Reading a designed antibody interface on Enamine/imine deaminase, one substitution at a time

The target is the bacterial protein Enamine/imine deaminase.

Target sequence: MLRALNPASVPASPFYAQGIEVTEPQRLVFVSGQVGVDSQGRTAEGIAAQAAQAVANLGAVLAEAGLGPESITKITIYLTDPANVEPFMAAAGPTLPPDPPATTLLIVQGLAAPDLLVEIEAIAVG

Starting antibody, heavy and light variable domains, each numbered sequentially from its first residue: VH: QVQLVQSGSEVKKPGASVTVSCKASGYNSTNYLIHWVRQAPGQGLEWIGWIFIGDRSKNYGQKFEDRVSMTRETSISTAYMELRSLRSDDTAVYYCLTVIYDEGQYFDYWGQGTLVTVSS VL: DIQMTQSPSTLSASVGDRVTITCRASQTVYWLLAWYQQKPGKAPNILIYKAKMLANGVPARFSGGGSGTEFTLTISGLQPDDFATYYCQQNYQLPWTFGQGTKVEIK

Predicted starting complex, target first:
Amino acid sequence: MLRALNPASVPASPFYAQGIEVTEPQRLVFVSGQVGVDSQGRTAEGIAAQAAQAVANLGAVLAEAGLGPESITKITIYLTDPANVEPFMAAAGPTLPPDPPATTLLIVQGLAAPDLLVEIEAIAVG
Amino acid sequence: QVQLVQSGSEVKKPGASVTVSCKASGYNSTNYLIHWVRQAPGQGLEWIGWIFIGDRSKNYGQKFEDRVSMTRETSISTAYMELRSLRSDDTAVYYCLTVIYDEGQYFDYWGQGTLVTVSS
Amino acid sequence: DIQMTQSPSTLSASVGDRVTITCRASQTVYWLLAWYQQKPGKAPNILIYKAKMLANGVPARFSGGGSGTEFTLTISGLQPDDFATYYCQQNYQLPWTFGQGTKVEIK
Repeated sequence: MLRALNPASVPASPFYAQGIEVTEPQRLVFVSGQVGVDSQGRTAEGIAAQAAQAVANLGAVLAEAGLGPESITKITIYLTDPANVEPFMAAAGPTLPPDPPATTLLIVQGLAAPDLLVEIEAIAVG
Repeated sequence: QVQLVQSGSEVKKPGASVTVSCKASGYNSTNYLIHWVRQAPGQGLEWIGWIFIGDRSKNYGQKFEDRVSMTRETSISTAYMELRSLRSDDTAVYYCLTVIYDEGQYFDYWGQGTLVTVSS
Repeated sequence: DIQMTQSPSTLSASVGDRVTITCRASQTVYWLLAWYQQKPGKAPNILIYKAKMLANGVPARFSGGGSGTEFTLTISGLQPDDFATYYCQQNYQLPWTFGQGTKVEIK
């Protein structure tokens, strides 16, 4: 179903797999980028709180499909400031699955609104 | 070695406020969370909230949201938790704690606890 | 809030015994379950994180099991230092919640 691809010729990481192979999936779920905004439209203050909210929102979208966080094969993380990489990892890292997904993290010039610090999109399989 | 040292015990009257401090040492970064947890006498543990030391971002438990404020002073590596409008059922030992990632593991460091007694 | 229910509330055992404490969550918390040990007058110490991972410096006689909604802490060969109260805690969803505790007493 899911197989991590971590060839010896590519440096290993405890935070992500180098690739995830999917065979015979029943469903593909594409999750739109989630940001640090709650159900009342309030943007959380600061990168750690926005990361927590974005992860919670991602989990809620997956739950709508009857899926948990273990179903995630690929995550893409967008940050607006390289100074926020370590804070993001401090907030989100303790909850990473033991077998992490394939991951891309990028620094971008901005997100849809100026107060947004992080956006997380994902691809999951059932 | 990371250490968290908390302020001393407090006795307060109902309606007052208390502030508990938590000083971190042995870690050369501001990229960590301080969580606050309390334990009423003879009872289990209750999570209050957290503050991220780097930029003061925070999450409070809904039960405490209207009465708690968490702040920090990075120059002295100290986090603060203020609880307002105290009631007798706020009597508890208040703990700060942090979780630090190092060499593929997470390490849990707790303060020694601060007893807050609320009585007439 | 996710309710965490431990059983038993109190357990009497002798040195050398194998003891098992269970923790049930009111909804799935996946792997995001920790176990703590607390001795009287002291702060808790983590034993297990992510349901099964032994924390640094914790003796191998401690082990964690389970996932989803049902979890276990097992002590194989109970030692005098192990008479304490044990708590499970989920960190999947805010507010993070703890079980009510299991006191392990000397028989």

Everything below, structures and outcomes alike, was computed by models; none of it was measured in a laboratory.

The first design carried heavy S57N. S57 sits in the second heavy-chain CDR loop, where it packed against the target's G46, A48 and A49 and hydrogen-bonded to the backbone of A49. The substitution was predicted to be strongly deleterious, and the starting antibody remained the incumbent. The model no longer placed N57 with confidence, so there are no new contacts to read. A likely reason is size: asparagine is bulkier than serine, and this spot is closely packed.

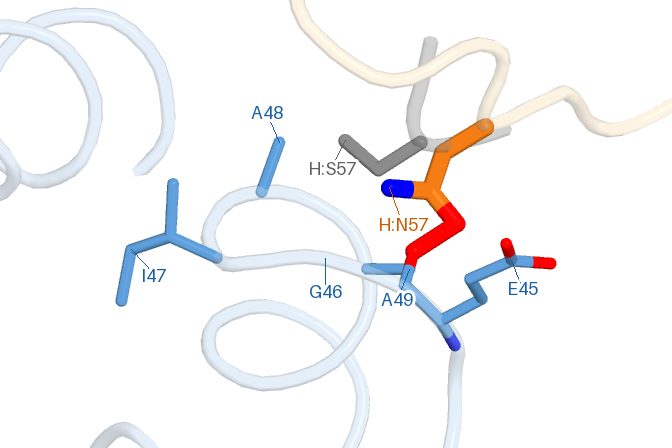
Heavy S57N beside the target's E45, G46, I47, A48 and A49, with the old side chain in gray, the new one in orange and the target's residues in blue. Here and below, any dashes link polar atoms that lie close in one sampled model; the discussion ignores those that don't recur across predictions.

Next came heavy F52M, in the same loop. F52 lay against the target's A48 and P87. With methionine there the modelled interface improved, and M52 was carried forward. It kept both contacts, while heavy S29 gained a hydrogen bond to the target's E86 and heavy S57 gained hydrogen bonds to the backbone of G46 and I47. Methionine is still greasy but more flexible than phenylalanine, which may have let it settle more easily on this surface.

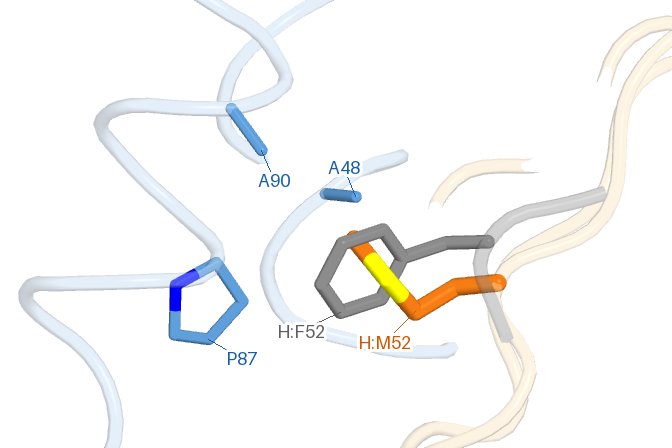
Heavy F52M near the target's A48, P87 and A90.

The following design combined four heavy-chain substitutions: Y27R, N31M, S57R and Y106I. In the first loop, Y27 and N31 both hydrogen-bonded to the target's E86, and N31 also packed on P87. S57 hydrogen-bonded to the backbone from E45 through A49 and packed on G46, A48 and A49. Y106, in the third loop, hydrogen-bonded to the backbone of G93 and packed on P94. Together the changes made the modelled interface deteriorate badly, so the incumbent stood. None of the four new side chains was placed confidently, and the effects can't be separated. One plausible contributor is R57, a long, charged side chain where a small one had fitted.

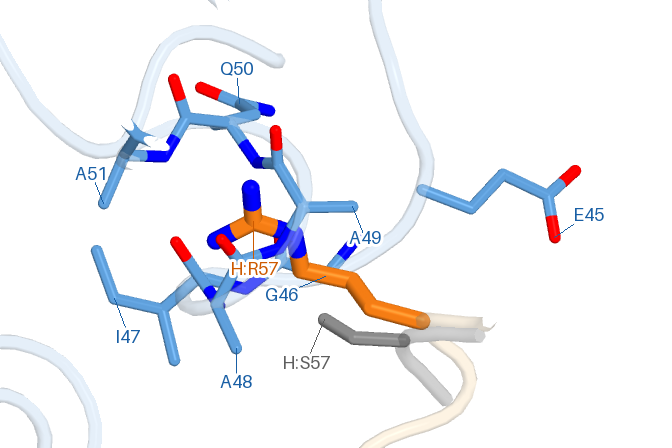
Heavy S57R, laid onto the earlier design's pose, with the target's E45, G46, I47, A48, A49, Q50, A51 and A52.

Heavy L33A then shortened a first-loop side chain that packed on the target's A91. The prediction was strongly deleterious, and L33 was kept. The model lost its confident placement here too. Alanine is much smaller than leucine, so the likely problem is lost hydrophobic bulk.

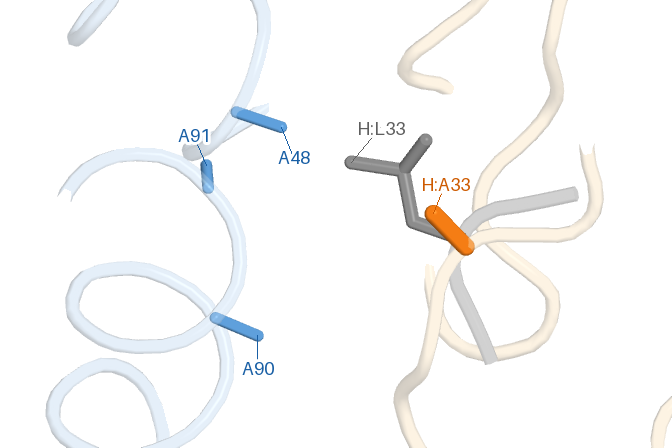
Heavy L33A with the target's A48, A90 and A91.

Attention now moves to the light chain, with W31Y in its first loop. W31 packed on the target's P69, E70, L96, P97 and P98 and hydrogen-bonded to the backbone of T95 and L96. Tyrosine was predicted to be beneficial and joined the incumbent. Y31 held all five packing contacts and the hydrogen bond to T95, giving up the one to L96. Nearby, light Y30 gained packing on L67 but lost it on E70, and light K50 began to pack on P98. Tyrosine probably suits the site because it offers both an aromatic ring and a polar hydroxyl in a smaller package.

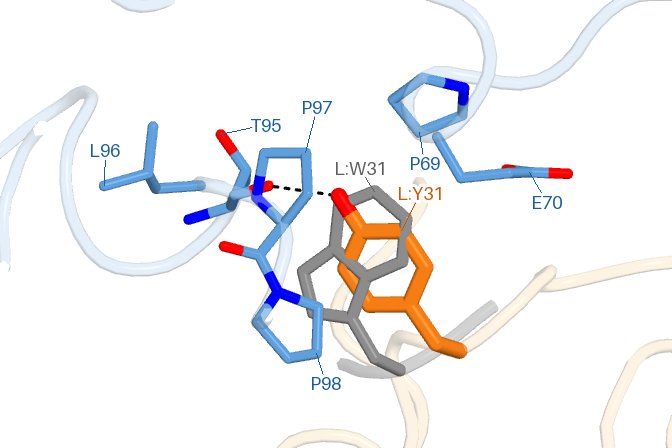
Light W31Y among the target's P69, E70, T95, L96, P97 and P98.

Heavy Y27L removed a tyrosine that hydrogen-bonded to the target's E86. The substitution was predicted to be neutral, and the incumbent kept Y27. L27 made no lasting contact with the target. The hydrogen bond from S29 to E86, the packing of L33 on A91 and the hydrogen bond from D55 to the backbone of I47 also disappeared. The contacts don't explain why so many losses cost so little.

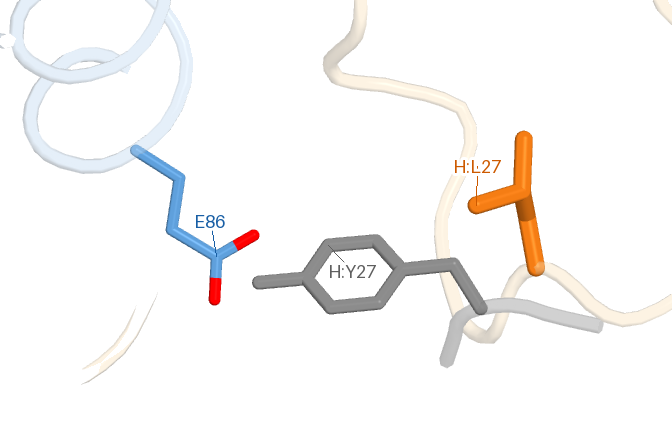
Heavy Y27L near the target's E86.

Two heavy-chain substitutions followed together, R56V in the second loop and Y101F in the third. R56 only grazed the target's E45, whereas Y101 packed on F15. The modelled interface improved, and both were carried forward. V56 now packed on E45, and F101 stayed against F15. Phenylalanine's purely hydrophobic ring is a natural partner for F15, but the pair was tested as one, so neither change can claim the gain.

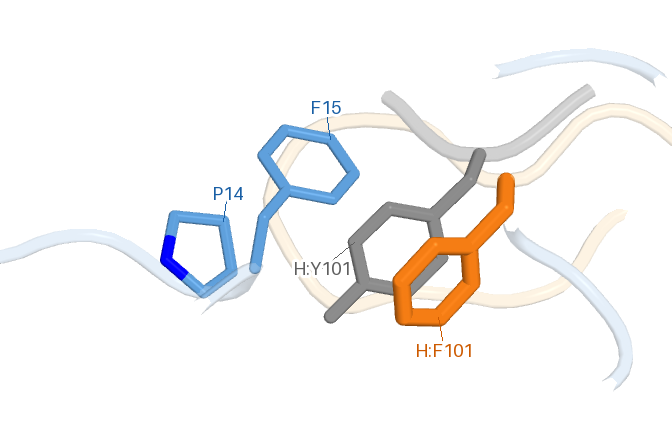
Heavy Y101F facing the target's P14 and F15.

Another design changed four residues of the third heavy-chain loop: I100L, E103D, F107Y and D108A. Only E103 came near the target, lightly touching P14; the other three had no steady contact. The combination was predicted to be beneficial, and all four entered the incumbent. D103 made light contact with both P14 and F15, L100, Y107 and A108 still stayed clear of the target, and the neighbouring F101 gained packing on L96. Any benefit may therefore be indirect, through the loop's shape, though the contacts can't show which change mattered.

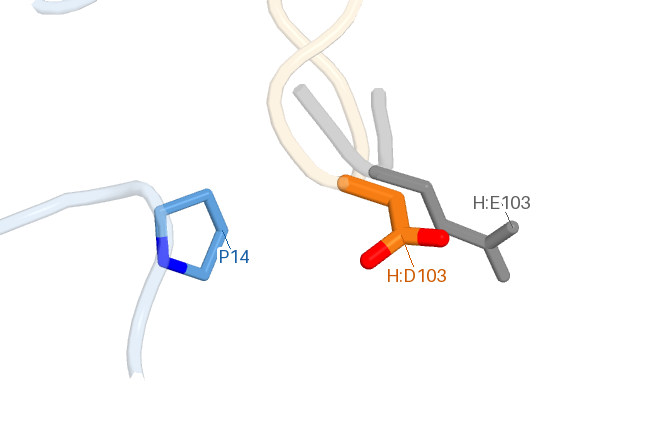
Heavy E103D beside the target's P14.

Light Y31A returned to the position where tyrosine had replaced tryptophan. Y31 packed on the target's P69, E70, L96, P97 and P98 and hydrogen-bonded to the backbone of T95. With alanine the modelled interface deteriorated, and Y31 stayed. A31 made no steady contact, and light L32 lost its packing on T95. New packing by light K50 on P97 and light M53 on P98 did not make up the difference. The simplest inference is that the ring and hydroxyl were both doing useful work.

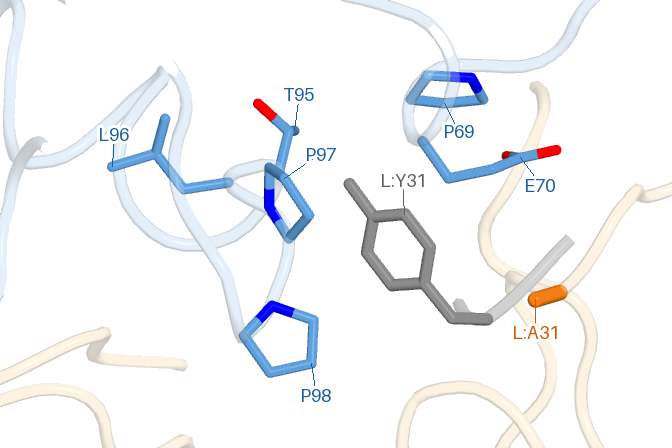
Light Y31A with the target's P69, E70, T95, L96, P97 and P98.

The next combination was heavy V56L, S57D and G104R with light Y31P. V56 packed on the target's E45. S57 hydrogen-bonded to the backbone of E45, G46, A48 and A49 and packed on A48 and A49. G104, in the third heavy loop, brushed P14, and light Y31 had the contacts just described. The set was predicted to be strongly deleterious and was dropped. L56 lost its contact. D57 packed on G46 and A48 and hydrogen-bonded to the backbone of I47 and A48, while R104 packed on P14. P31 reached only P97 and P98. Light T28, Y30 and N91 picked up contacts with G68, E70 and the backbone of P94, but heavy N31, M52 and D55 lost theirs with E86, A48 and G46. Proline has neither tyrosine's aromatic ring nor its hydroxyl, which may be part of the cost; the four effects remain entangled.

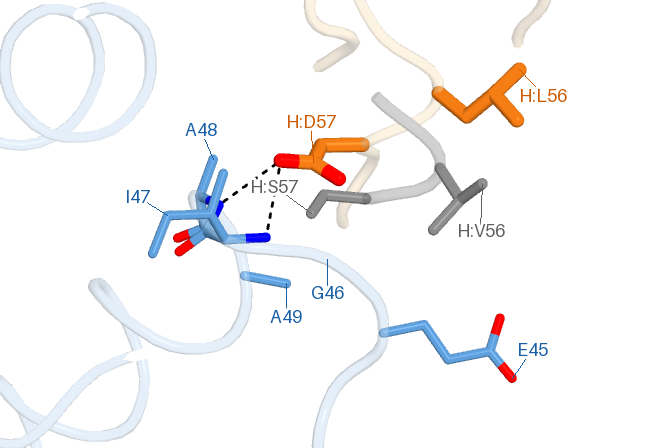
Heavy S57D and V56L near the target's E45, G46, I47, A48 and A49.

Heavy L33F and D103T were then combined with light Y31I and N91L. L33 packed on the target's A91, D103 lightly touched P14 and F15, Y31 held its usual contacts, and N91, in the third light loop, grazed T95. The modelled interface deteriorated sharply, leaving the incumbent in place. No new side chain was placed with confidence. Isoleucine at light 31 is hydrophobic but neither aromatic nor polar, one possible reason among several.

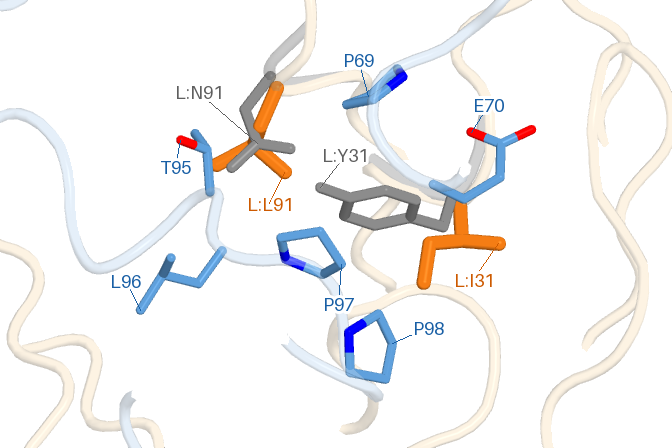
Light Y31I and N91L, laid onto the earlier design's pose, with the target's P69, E70, T95, L96, P97 and P98.

Heavy Y106S and light Y30G trimmed two tyrosines at once. Y106 packed on the target's P94; Y30 packed on L67, G68 and P69 and hydrogen-bonded to the backbone of L67. The pair was predicted to be deleterious, and both tyrosines were retained. S106 only skimmed P94, G30 made no steady contact, and heavy N31 lost its packing on E86. Lost side-chain bulk probably contributed, though the pair doesn't show at which position.

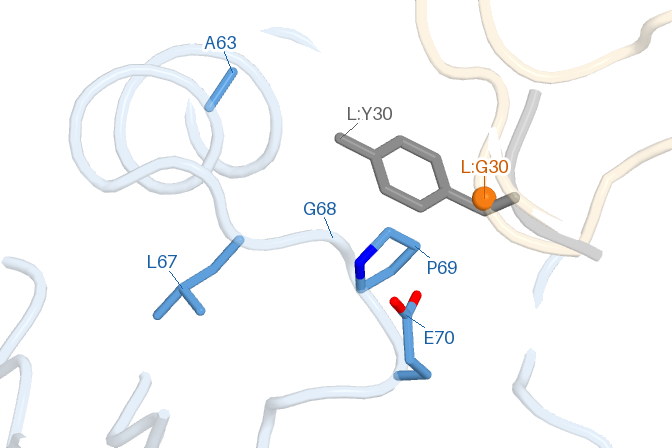
Light Y30G near the target's A63, L67, G68, P69 and E70.

Heavy S29T altered a first-loop residue that hydrogen-bonded to the target's E86. The result was predicted to be neutral, and S29 stayed. T29 merely touched E86, without the hydrogen bond. Threonine keeps serine's hydroxyl but is bulkier, which may have disturbed that bond, and the bond itself seems to count for little in the prediction.

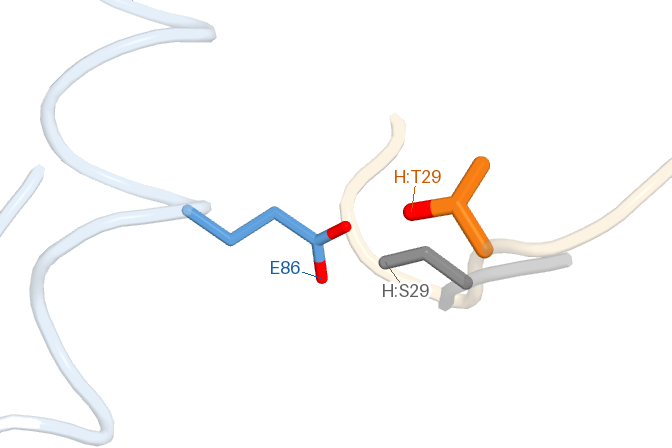
Heavy S29T beside the target's E86.

Another group joined heavy N31Y, D102I and Y106I to light N91S. N31 hydrogen-bonded to the target's E86 and packed on E86 and P87. D102 had no steady contact, Y106 packed on P94, and N91 grazed T95. The modelled interface improved, and all four substitutions were carried forward. Y31 kept the packing on E86 and P87 without the hydrogen bond, and I106 still packed on P94. I102 and S91 had no steady contact. Light K50 gained a hydrogen bond to the backbone of P94, while heavy D55 lost its packing on G46. Tyrosine's larger aromatic surface may suit P87, but the gain belongs to the group.

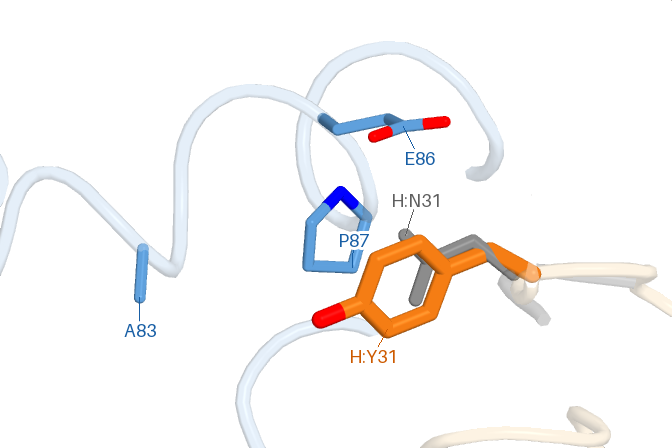
Heavy N31Y with the target's A83, E86 and P87.

That last incumbent is the overall best, predicted to be far better than the starting antibody, with a confidently modelled interface.

Final antibody, heavy and light variable domains: VH: QVQLVQSGSEVKKPGASVTVSCKASGYNSTYYLIHWVRQAPGQGLEWIGWIMIGDVSKNYGQKFEDRVSMTRETSISTAYMELRSLRSDDTAVYYCLTVLFIDGQIYAYWGQGTLVTVSS VL: DIQMTQSPSTLSASVGDRVTITCRASQTVYYLLAWYQQKPGKAPNILIYKAKMLANGVPARFSGGGSGTEFTLTISGLQPDDFATYYCQQSYQLPWTFGQGTKVEIK

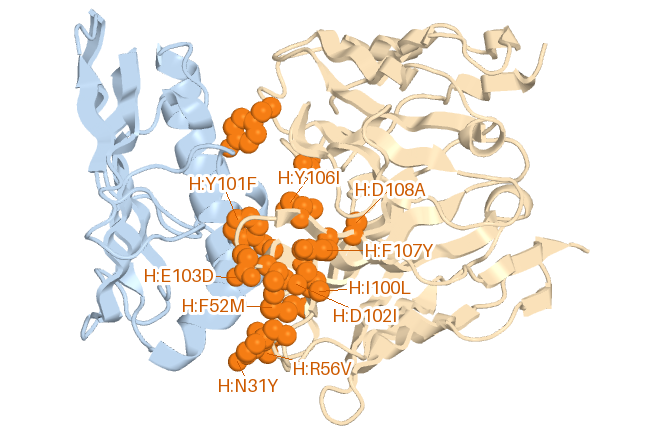
The whole final complex, with the target in pale blue, the antibody in pale orange and the side chains that differ from the start as orange spheres.

For this target, the predictions favor an antibody that fits small and greasy surfaces closely. At heavy 57 they favor serine, small and able to hydrogen-bond to the backbone around E45 to A49; asparagine alone was strongly unfavorable, and arginine and aspartate appeared only in failing groups. Heavy 33 wants leucine against A91: alanine was strongly unfavorable, and phenylalanine failed in company. Methionine suits heavy 52, over A48 and P87.

At light 31, tyrosine is the clearest choice for the P69 to P98 surface. It surpassed tryptophan and alanine in single substitutions, while proline and isoleucine sat in failing groups. More tentatively, the predictions favor a hydrophobic ring at heavy 101 near F15, hydrophobic bulk at heavy 106 against P94, tyrosine at heavy 31 over E86 and P87, and tyrosine retained at light 30. Hydrogen bonds to E86 from heavy 27 and 29 look dispensable. What to avoid is extra bulk at heavy 57, and trimming the side chains at heavy 33 or light 31.